# Fitting a two-helix minibinder to VapC

A tryptophan sits in a loop on the surface of Ribonuclease VapC from Bacteroidales, with aromatic and acidic side chains on the helices nearby. This is the site our 64-residue minibinder is modelled against. All structures and outcomes here are computed, and none has been measured.

Target sequence: MKGFILDTDTWIEYFRHRGGVETHIAATPANQIFASEVSIAELTYGTLHSKAVERHLQEPKEIEETFTILPLGDWTRDYAEIRQSLASQGLIVGDFDIMIAVTARHHGLTVVTQNTKHFEKISGIQCVDWI

Starting binder: MELTKEQIKEVLKFLREAEEMFIEAIEKLMERKKTSPKILDRTKRLARKIARLKREVEKAEKEQ

The two are predicted to dock like this:
């Protein structure tokens, strides 16, 4: 099955109207665009520490209204394995990005990220850059 | 398979940080005069999932 889960930074680029991300989302059926619930929380947290809180709190709301949000599954083992595998290769990927990778792998989704070089090192992950 | 002692330590570090982050977000959302009920509810549910999982992993740590 085809589907894309965006990492949190790619959601941020979408709301900044970066042409590549906007174009790809517009060309993709909305039911094939996914967000992790951790990205929603991460965006909310980041917004609460910004100067334009009111304007930016609309962003996670729009994701909830327009796209499919995937909950955390049973992730701790996969997270630990991925983190250690990346560390053994001298790579560090943010904790929430590893969570997004776990979700993507569980659902057979492609990760949309600007960090394709790191994500592609994760077993069972396919990723693309929409910028 | 069981997590190693090092893997448990790594997972707990992340879970504690995530829990702290989401509790702070909840507190700030509740202080605002206008907050989306969906966002608040989702943030609360995620914080509860993290807290429960943290407890489960802490138990596994003690059993080592």
């Amino acid at each position: 099955m085809k589907g894309f889960i965006l990492d949190t930074d790619t959601w941020i680029e979408y709301f900044r109207h970066r042409g590549g991300v906007e174009t790809h989302i517009a060309a993709t059926p909305a039911n094939q665009i996914f967000a992790s619930e951790v990205s929603i929380a991460e965006l909310t947290y980041g917004t609460l520490h910004s100067k334009a809180v009111e304007r930016h709190l609309q962003e996670p709301k729009e994701i909830e209204e327009t796209f499919t949000i995937l909950p955390l599954g049973d992730w701790t083992r996969d997270y630990a394995e991925i983190r250690q595998s990346l560390a053994s290769q001298g790579l560090i990927v943010g904790d929430f990005d590893i969570m997004i990778a776990v979700t993507a792998r569980h659902h057979g989704l492609t990760v949309v990220t600007q960090n394709t070089k790191h994500f592609e090192k994760i077993s069972g992950i396919q990723c693309v850059d929409w910028i | 398979m069981e997590l190693t002692k090092e893997q448990i330590k790594e997972v707990l570090k992340f879970l504690r940080e995530a829990e702290e982050m989401f509790i702070e977000a909840i507190e700030k959302l509740m202080e605002r005069k206008k907050t989306s009920p969906k966002i608040l509810d989702r943030t609360k549910r995620l914080a509860r999932k993290i807290a429960r999982l943290k407890r489960e992993v802490e138990k596994a740590e003690k059993e080592q």

Each candidate adds substitutions to the running best, initially this starting binder. Substituted residues always belong to the binder.

## 1. M1L+M21G+E24V

M1 grazes target R77. In the binder's first helix, M21 rests against target Y45 and F96, while E24 hydrogen-bonds to target Y45 and H49. Which is predicted to bind more tightly, this candidate or the start?

Result: The start, by far. The candidate has no reliable pose. Glycine removes packing and destabilizes helices, and valine cannot make those hydrogen bonds, so either could be responsible.

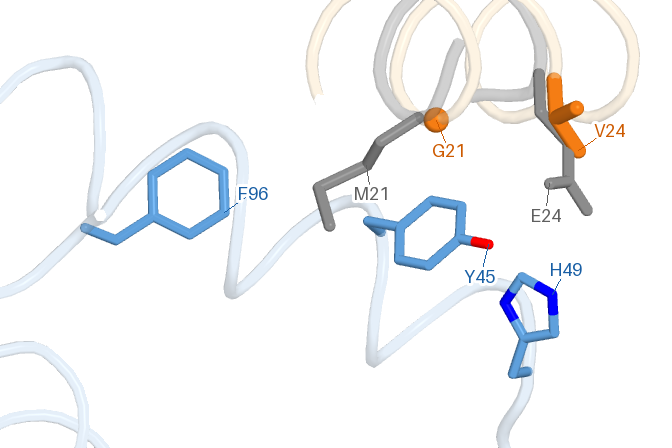
E24V and M21G beside target Y45, H49 and F96, with old side chains gray, new ones orange and target residues blue. Throughout, dashed lines are the polar contacts of just the one model drawn; the text goes by what most predictions agree on, which may be fewer bonds.

## 2. F14N

F14, in the first helix, nestles among target W75, Y79, D95, F96 and M99. What's the likely effect of asparagine?

Result: A large predicted loss in binding, with no dependable pose. This patch is mostly hydrophobic, and burying a polar amide there probably costs too much.

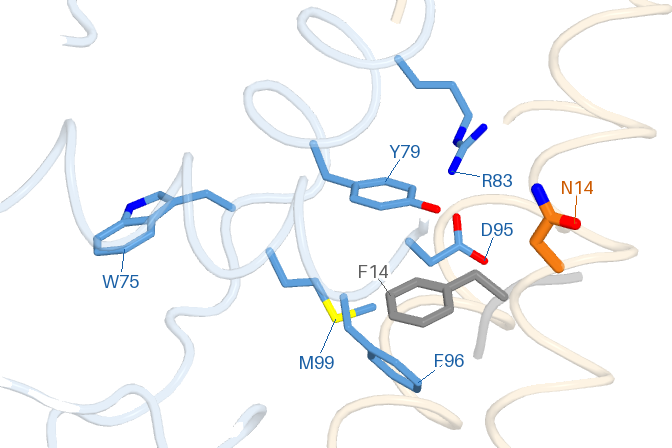
F14N among target W75, Y79, R83, D95, F96 and M99.

## 3. E10I+M21Q+K33P

E10, in the first helix, forms a salt bridge with target R83. M21 touches target Y45 and F96, and loop residue K33 has no stable partner. True or false: these substitutions change predicted binding very little.

Result: False; it improves, and this becomes the running best. I10 gives up the salt bridge but packs against target Y79, R83 and Q84. Q21 keeps only target Y45, and P33 stays off the interface. Isoleucine's broader packing may outweigh the lost charge pair, though its contribution isn't isolated.

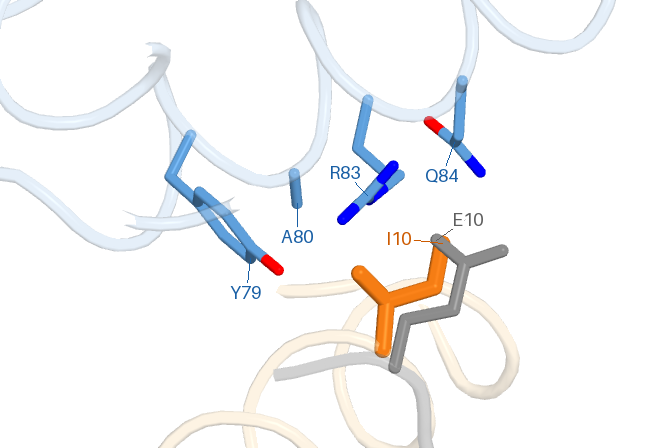
E10I beside target Y79, A80, R83 and Q84.

## 4. L3A+E6L+Q21E

L3, near the binder's N-terminus, lies against target T76 and R77. E6 brushes target Q84, and Q21 meets target Y45. Does the candidate or the running best bind more tightly in the prediction?

Result: The running best, by a wide margin. The candidate cannot be placed with confidence. Trimming L3 or putting a charge beside the target's aromatic rings could each be to blame.

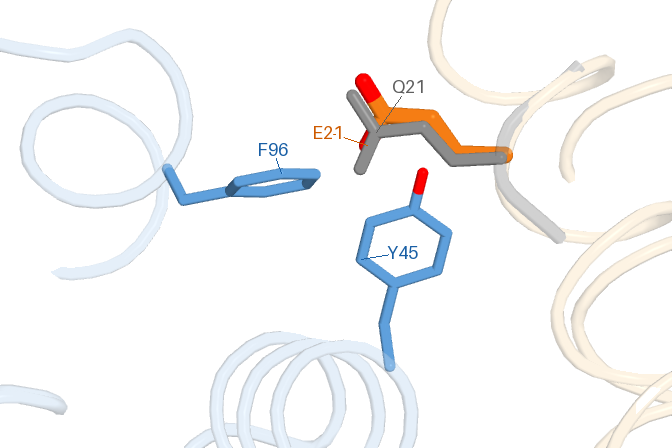
Q21E laid onto the earlier design's pose, near target Y45 and F96.

## 5. E2Q+F14H

E2 only skims target R77, while F14 occupies the patch by target W75. What's the likely effect of this pair?

Result: A steep drop in modelled binding, and no trustworthy pose. Histidine keeps a ring but adds polar nitrogens. E2Q could contribute, but the echo of F14N suggests that the patch dislikes polarity.

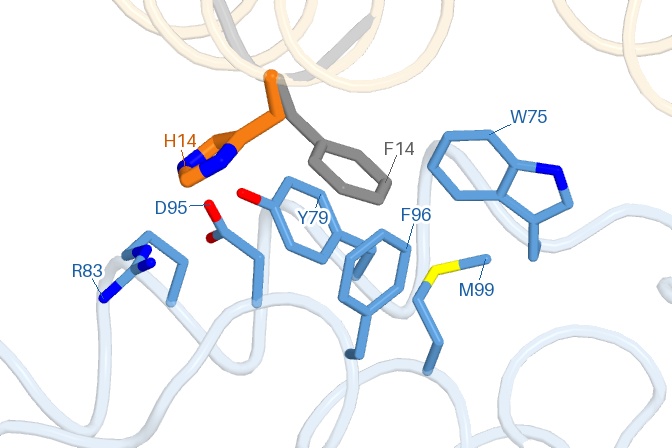
F14H laid onto the earlier design's pose, among target W75, Y79, R83, D95, F96 and M99.

## 6. L53E

L53, in the second helix, leans on target W75 and T76. True or false: glutamate here makes little difference to predicted binding.

Result: True, and the running best stays. E53 keeps target T76 but loses W75. Elsewhere, binder M1 picks up target R77 and binder A18 picks up target F96. Position 53 may be exposed enough for a charge to stay in water.

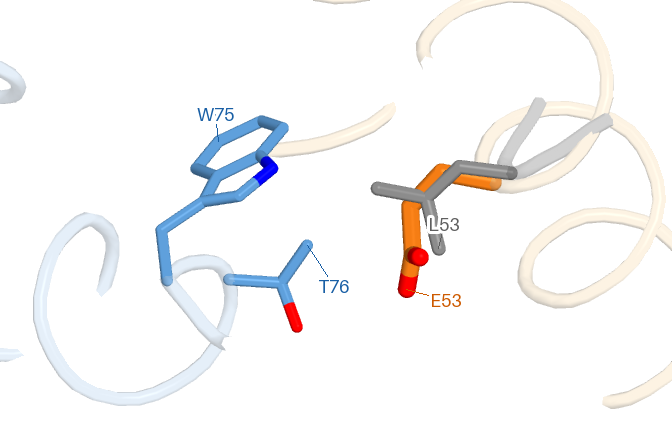
L53E next to target W75 and T76.

## 7. E17Q+R32Y

E17, in the first helix, sits close to the like-charged target D95. R32, in the loop between helices, touches target V53. Which has the tighter predicted binding, candidate or running best?

Result: Neither; they look equivalent, so nothing is carried forward. Q17 hardly reaches target D95, and Y32 rests on target L48 and V53. Removing a repulsion and adding packing both sound helpful, but these contacts don't explain the flat outcome.

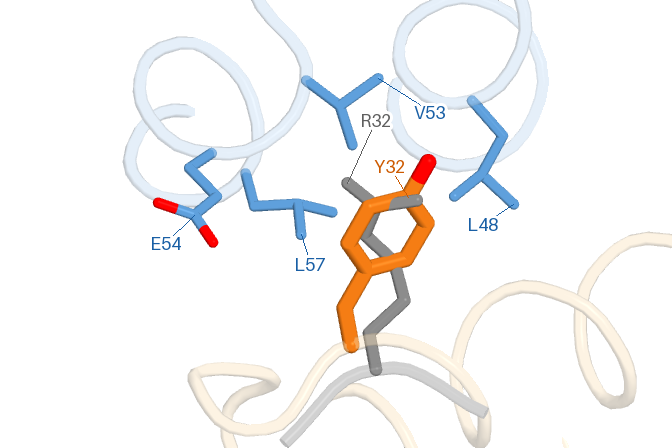
R32Y near target L48, V53, E54 and L57.

## 8. Q7E+F14N

Q7, early in the first helix, packs against target A80 and hydrogen-bonds to target Q84. F14 still sits by target W75. What's the likely effect of replacing both?

Result: Binding is predicted to be much weaker, with no convincing pose. F14N did the same alone, so it may be explanation enough, and we learn little about Q7E.

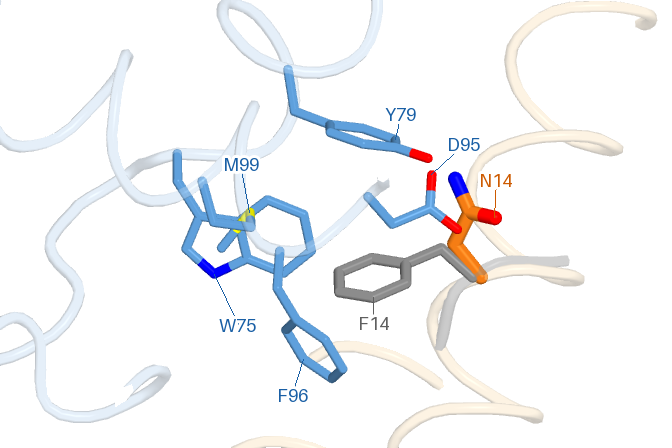
F14N laid onto the earlier design's pose, surrounded by target W75, Y79, D95, F96 and M99.

## 9. L3F+A25V+L46F

L3 contacts target T76 and R77, A25 in the first helix grazes target Y45 and L48, and L46 in the second meets target E37. True or false: enlarging all three leaves predicted binding much the same.

Result: False; it deteriorates. F3 keeps the same partners, V25 presses on target Y45 and L48, and F46 adds target A41. However, binder E24 loses its hydrogen bonds to target Y45 and H49, and binder F22 leaves target F96. The added bulk may nudge the first helix out of place.

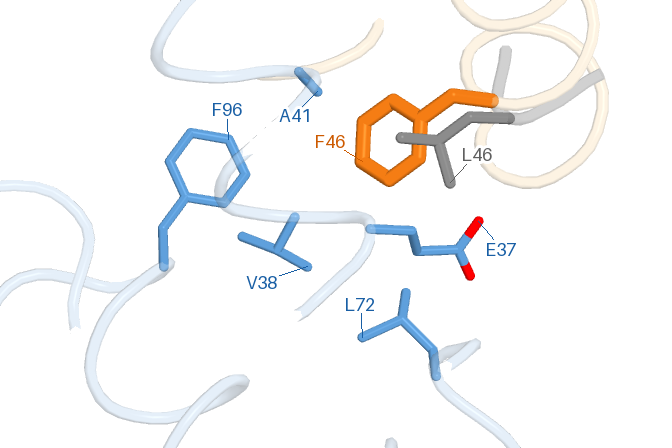
L46F near target E37, V38, A41, L72 and F96.

## 10. F14V

F14 lies against target W75, Y79, D95, F96 and M99. Which is predicted to hold the target more tightly, the valine candidate or the running best?

Result: The candidate, which becomes the running best. V14 keeps all those partners except F96, which binder A18 now touches. Binder R32 gains target L57, while binder V11 loses target Y79. Given the asparagine and histidine results, the patch seems to need a nonpolar side chain, and a compact one may let the helix settle better.

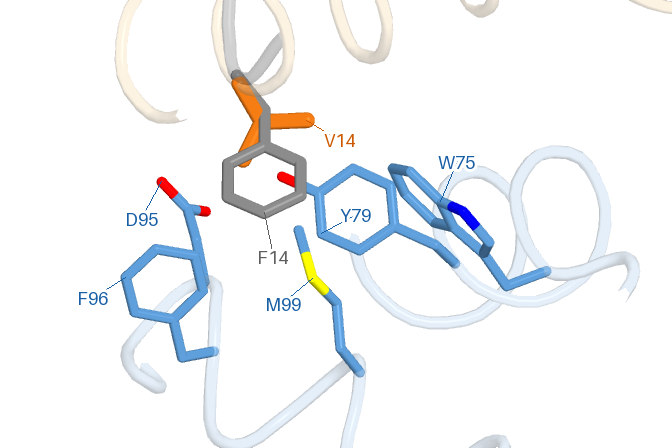
F14V among target W75, Y79, D95, F96 and M99.

## 11. L3F

In the new running best, L3 rests on target R77. What's the likely effect of phenylalanine on its own?

Result: A large loss in computed binding. F3 touches target T76 as well as R77, while binder L53 loses its contact with T76. That small exchange doesn't explain so large a drop.

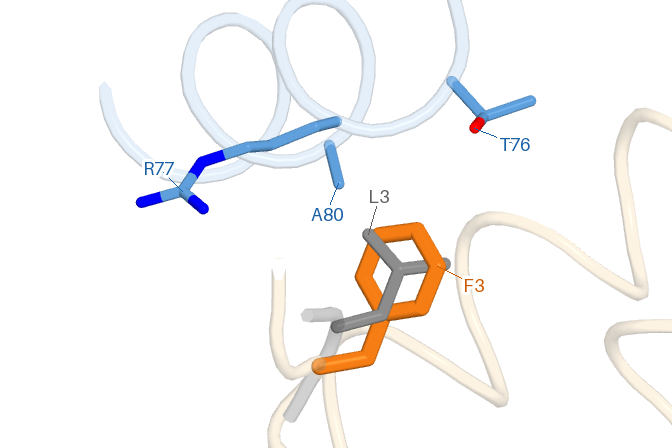
L3F beside target T76, R77 and A80.

## 12. Q7E

Q7 packs against target A80 and Q84 and hydrogen-bonds to the latter. True or false: glutamate, with nearly the same shape, barely changes predicted binding.

Result: False; it weakens. E7 keeps target A80 but abandons Q84 for a salt bridge with target R77. Unlike glutamine, glutamate cannot donate a side-chain hydrogen bond, and an exposed salt bridge may be poor compensation.

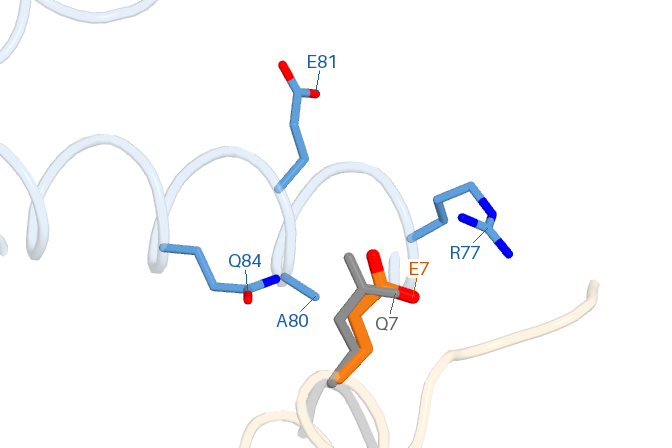
Q7E near target R77, A80, E81 and Q84.

## 13. A25R+K38H

A25 lightly touches target Y45 and L48, and K38, in the second helix, lies against target E64. Which should bind more tightly according to the prediction, candidate or running best?

Result: The running best, by a long way. No reliable pose emerges for the candidate. Arginine may not fit alanine's small space, and histidine largely removes a positive charge beside an acid. The two effects can't be separated.

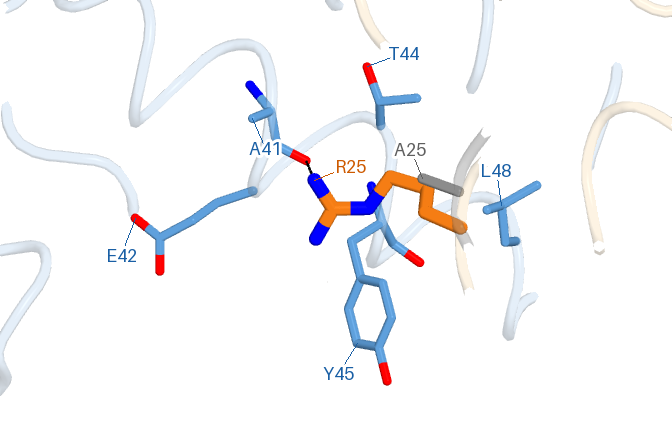
A25R near target A41, E42, T44, Y45 and L48.

## 14. E6G+L29R+L46F

E6 brushes target Q84. L29, late in the first helix, packs against target T44 and L48, and L46 meets target E37. What's the likely effect of this trio?

Result: A major predicted loss in binding, despite new contacts. R29 hydrogen-bonds to target T47 and the backbone of T44 and touches L57, while F46 adds target V38, A41 and L72. G6 still just brushes target Q84. But binder E24 loses target Y45, and binder Q7 stops packing on target Q84. Bulky replacements may shift the binder, or glycine may loosen its helix.

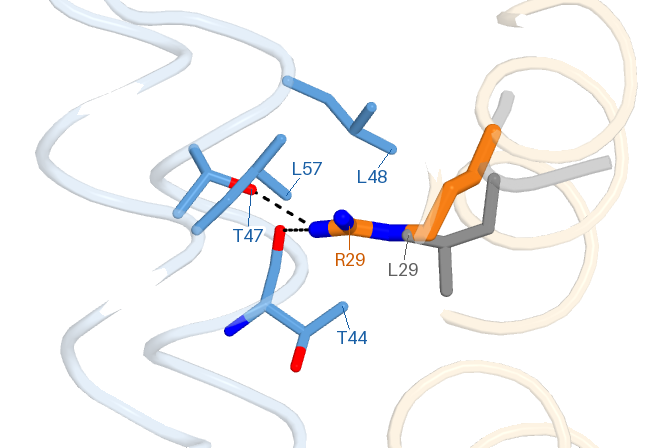
L29R beside target T44, T47, L48 and L57.

## 15. K28V+L29Q

K28, late in the first helix, touches target L48 and hydrogen-bonds to target H49. L29 lies on target T44 and L48. True or false: this pair hardly alters predicted binding.

Result: False; it improves, giving a new running best. V28 packs against target T44, L48 and L57, while Q29 keeps only T44. Binder E17 and Q21 now reach target F96, binder F22 moves from F96 to target V38, and binder E24 loses its bond to target H49. Valine plausibly suits this leucine-rich surface better than lysine, though the two substitutions share the credit.

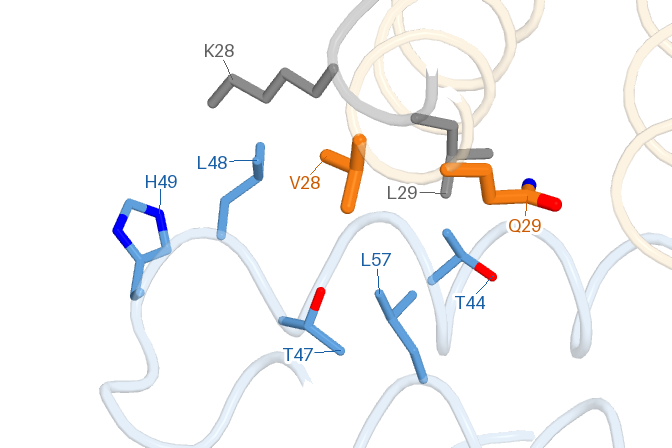
K28V and L29Q beside target T44, T47, L48, H49 and L57.

## 16. L3F+E24K+Q29L

L3 touches target R77, E24 rests on target Y45, and Q29 meets target T44. Which comes out ahead in predicted binding, candidate or running best?

Result: Neither, so the running best stands. F3 adds target T76, K24 adds target L48, and L29 keeps target T44. Binder E6 also gains a hydrogen bond to target Q84. L3F was very costly alone, so its companions or the changed background may offset it here.

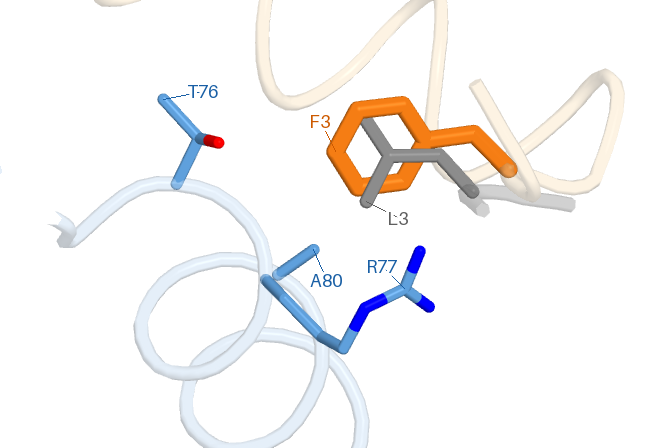
L3F next to target T76, R77 and A80.

## What this target wants

The overall best is candidate 15, which carries E10I+F14V+M21Q+K28V+L29Q+K33P. Its interface is modelled with confidence, and it is predicted to bind far better than the start.

Final binder: MELTKEQIKIVLKVLREAEEQFIEAIEVQMERPKTSPKILDRTKRLARKIARLKREVEKAEKEQ

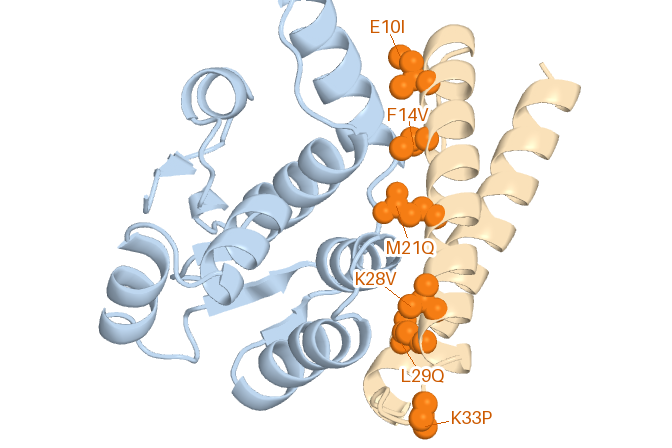
The final complex, with the target pale blue, the binder pale orange and side chains that differ from the start as orange spheres.

The predictions favor an interface carried mainly by the binder's first helix. The clearest preference is at position 14, where a compact nonpolar side chain suits the patch around target W75, Y79 and M99. Position 7 favors glutamine, hydrogen-bonded to target Q84. Aliphatic residues also look suitable at 10, against target Y79 and R83, and at 28, against target L48 and L57, though both arrived with other substitutions.

Between these, neutral Q21 and small A25 fit against target Y45. Farther along, binder R32 and K38 form salt bridges with target E54 and E64, although tyrosine at 32 was tolerated alongside E17Q. Position 53 accepts leucine or glutamate.

The predictions argue against polar residues at 14, glutamate at 7 and, depending on context, phenylalanine at 3. More tentatively, they disfavor glycine in the first helix and extra bulk at 25 or 46. Added contacts often come at the expense of existing ones, so judge each substitution by the whole interface.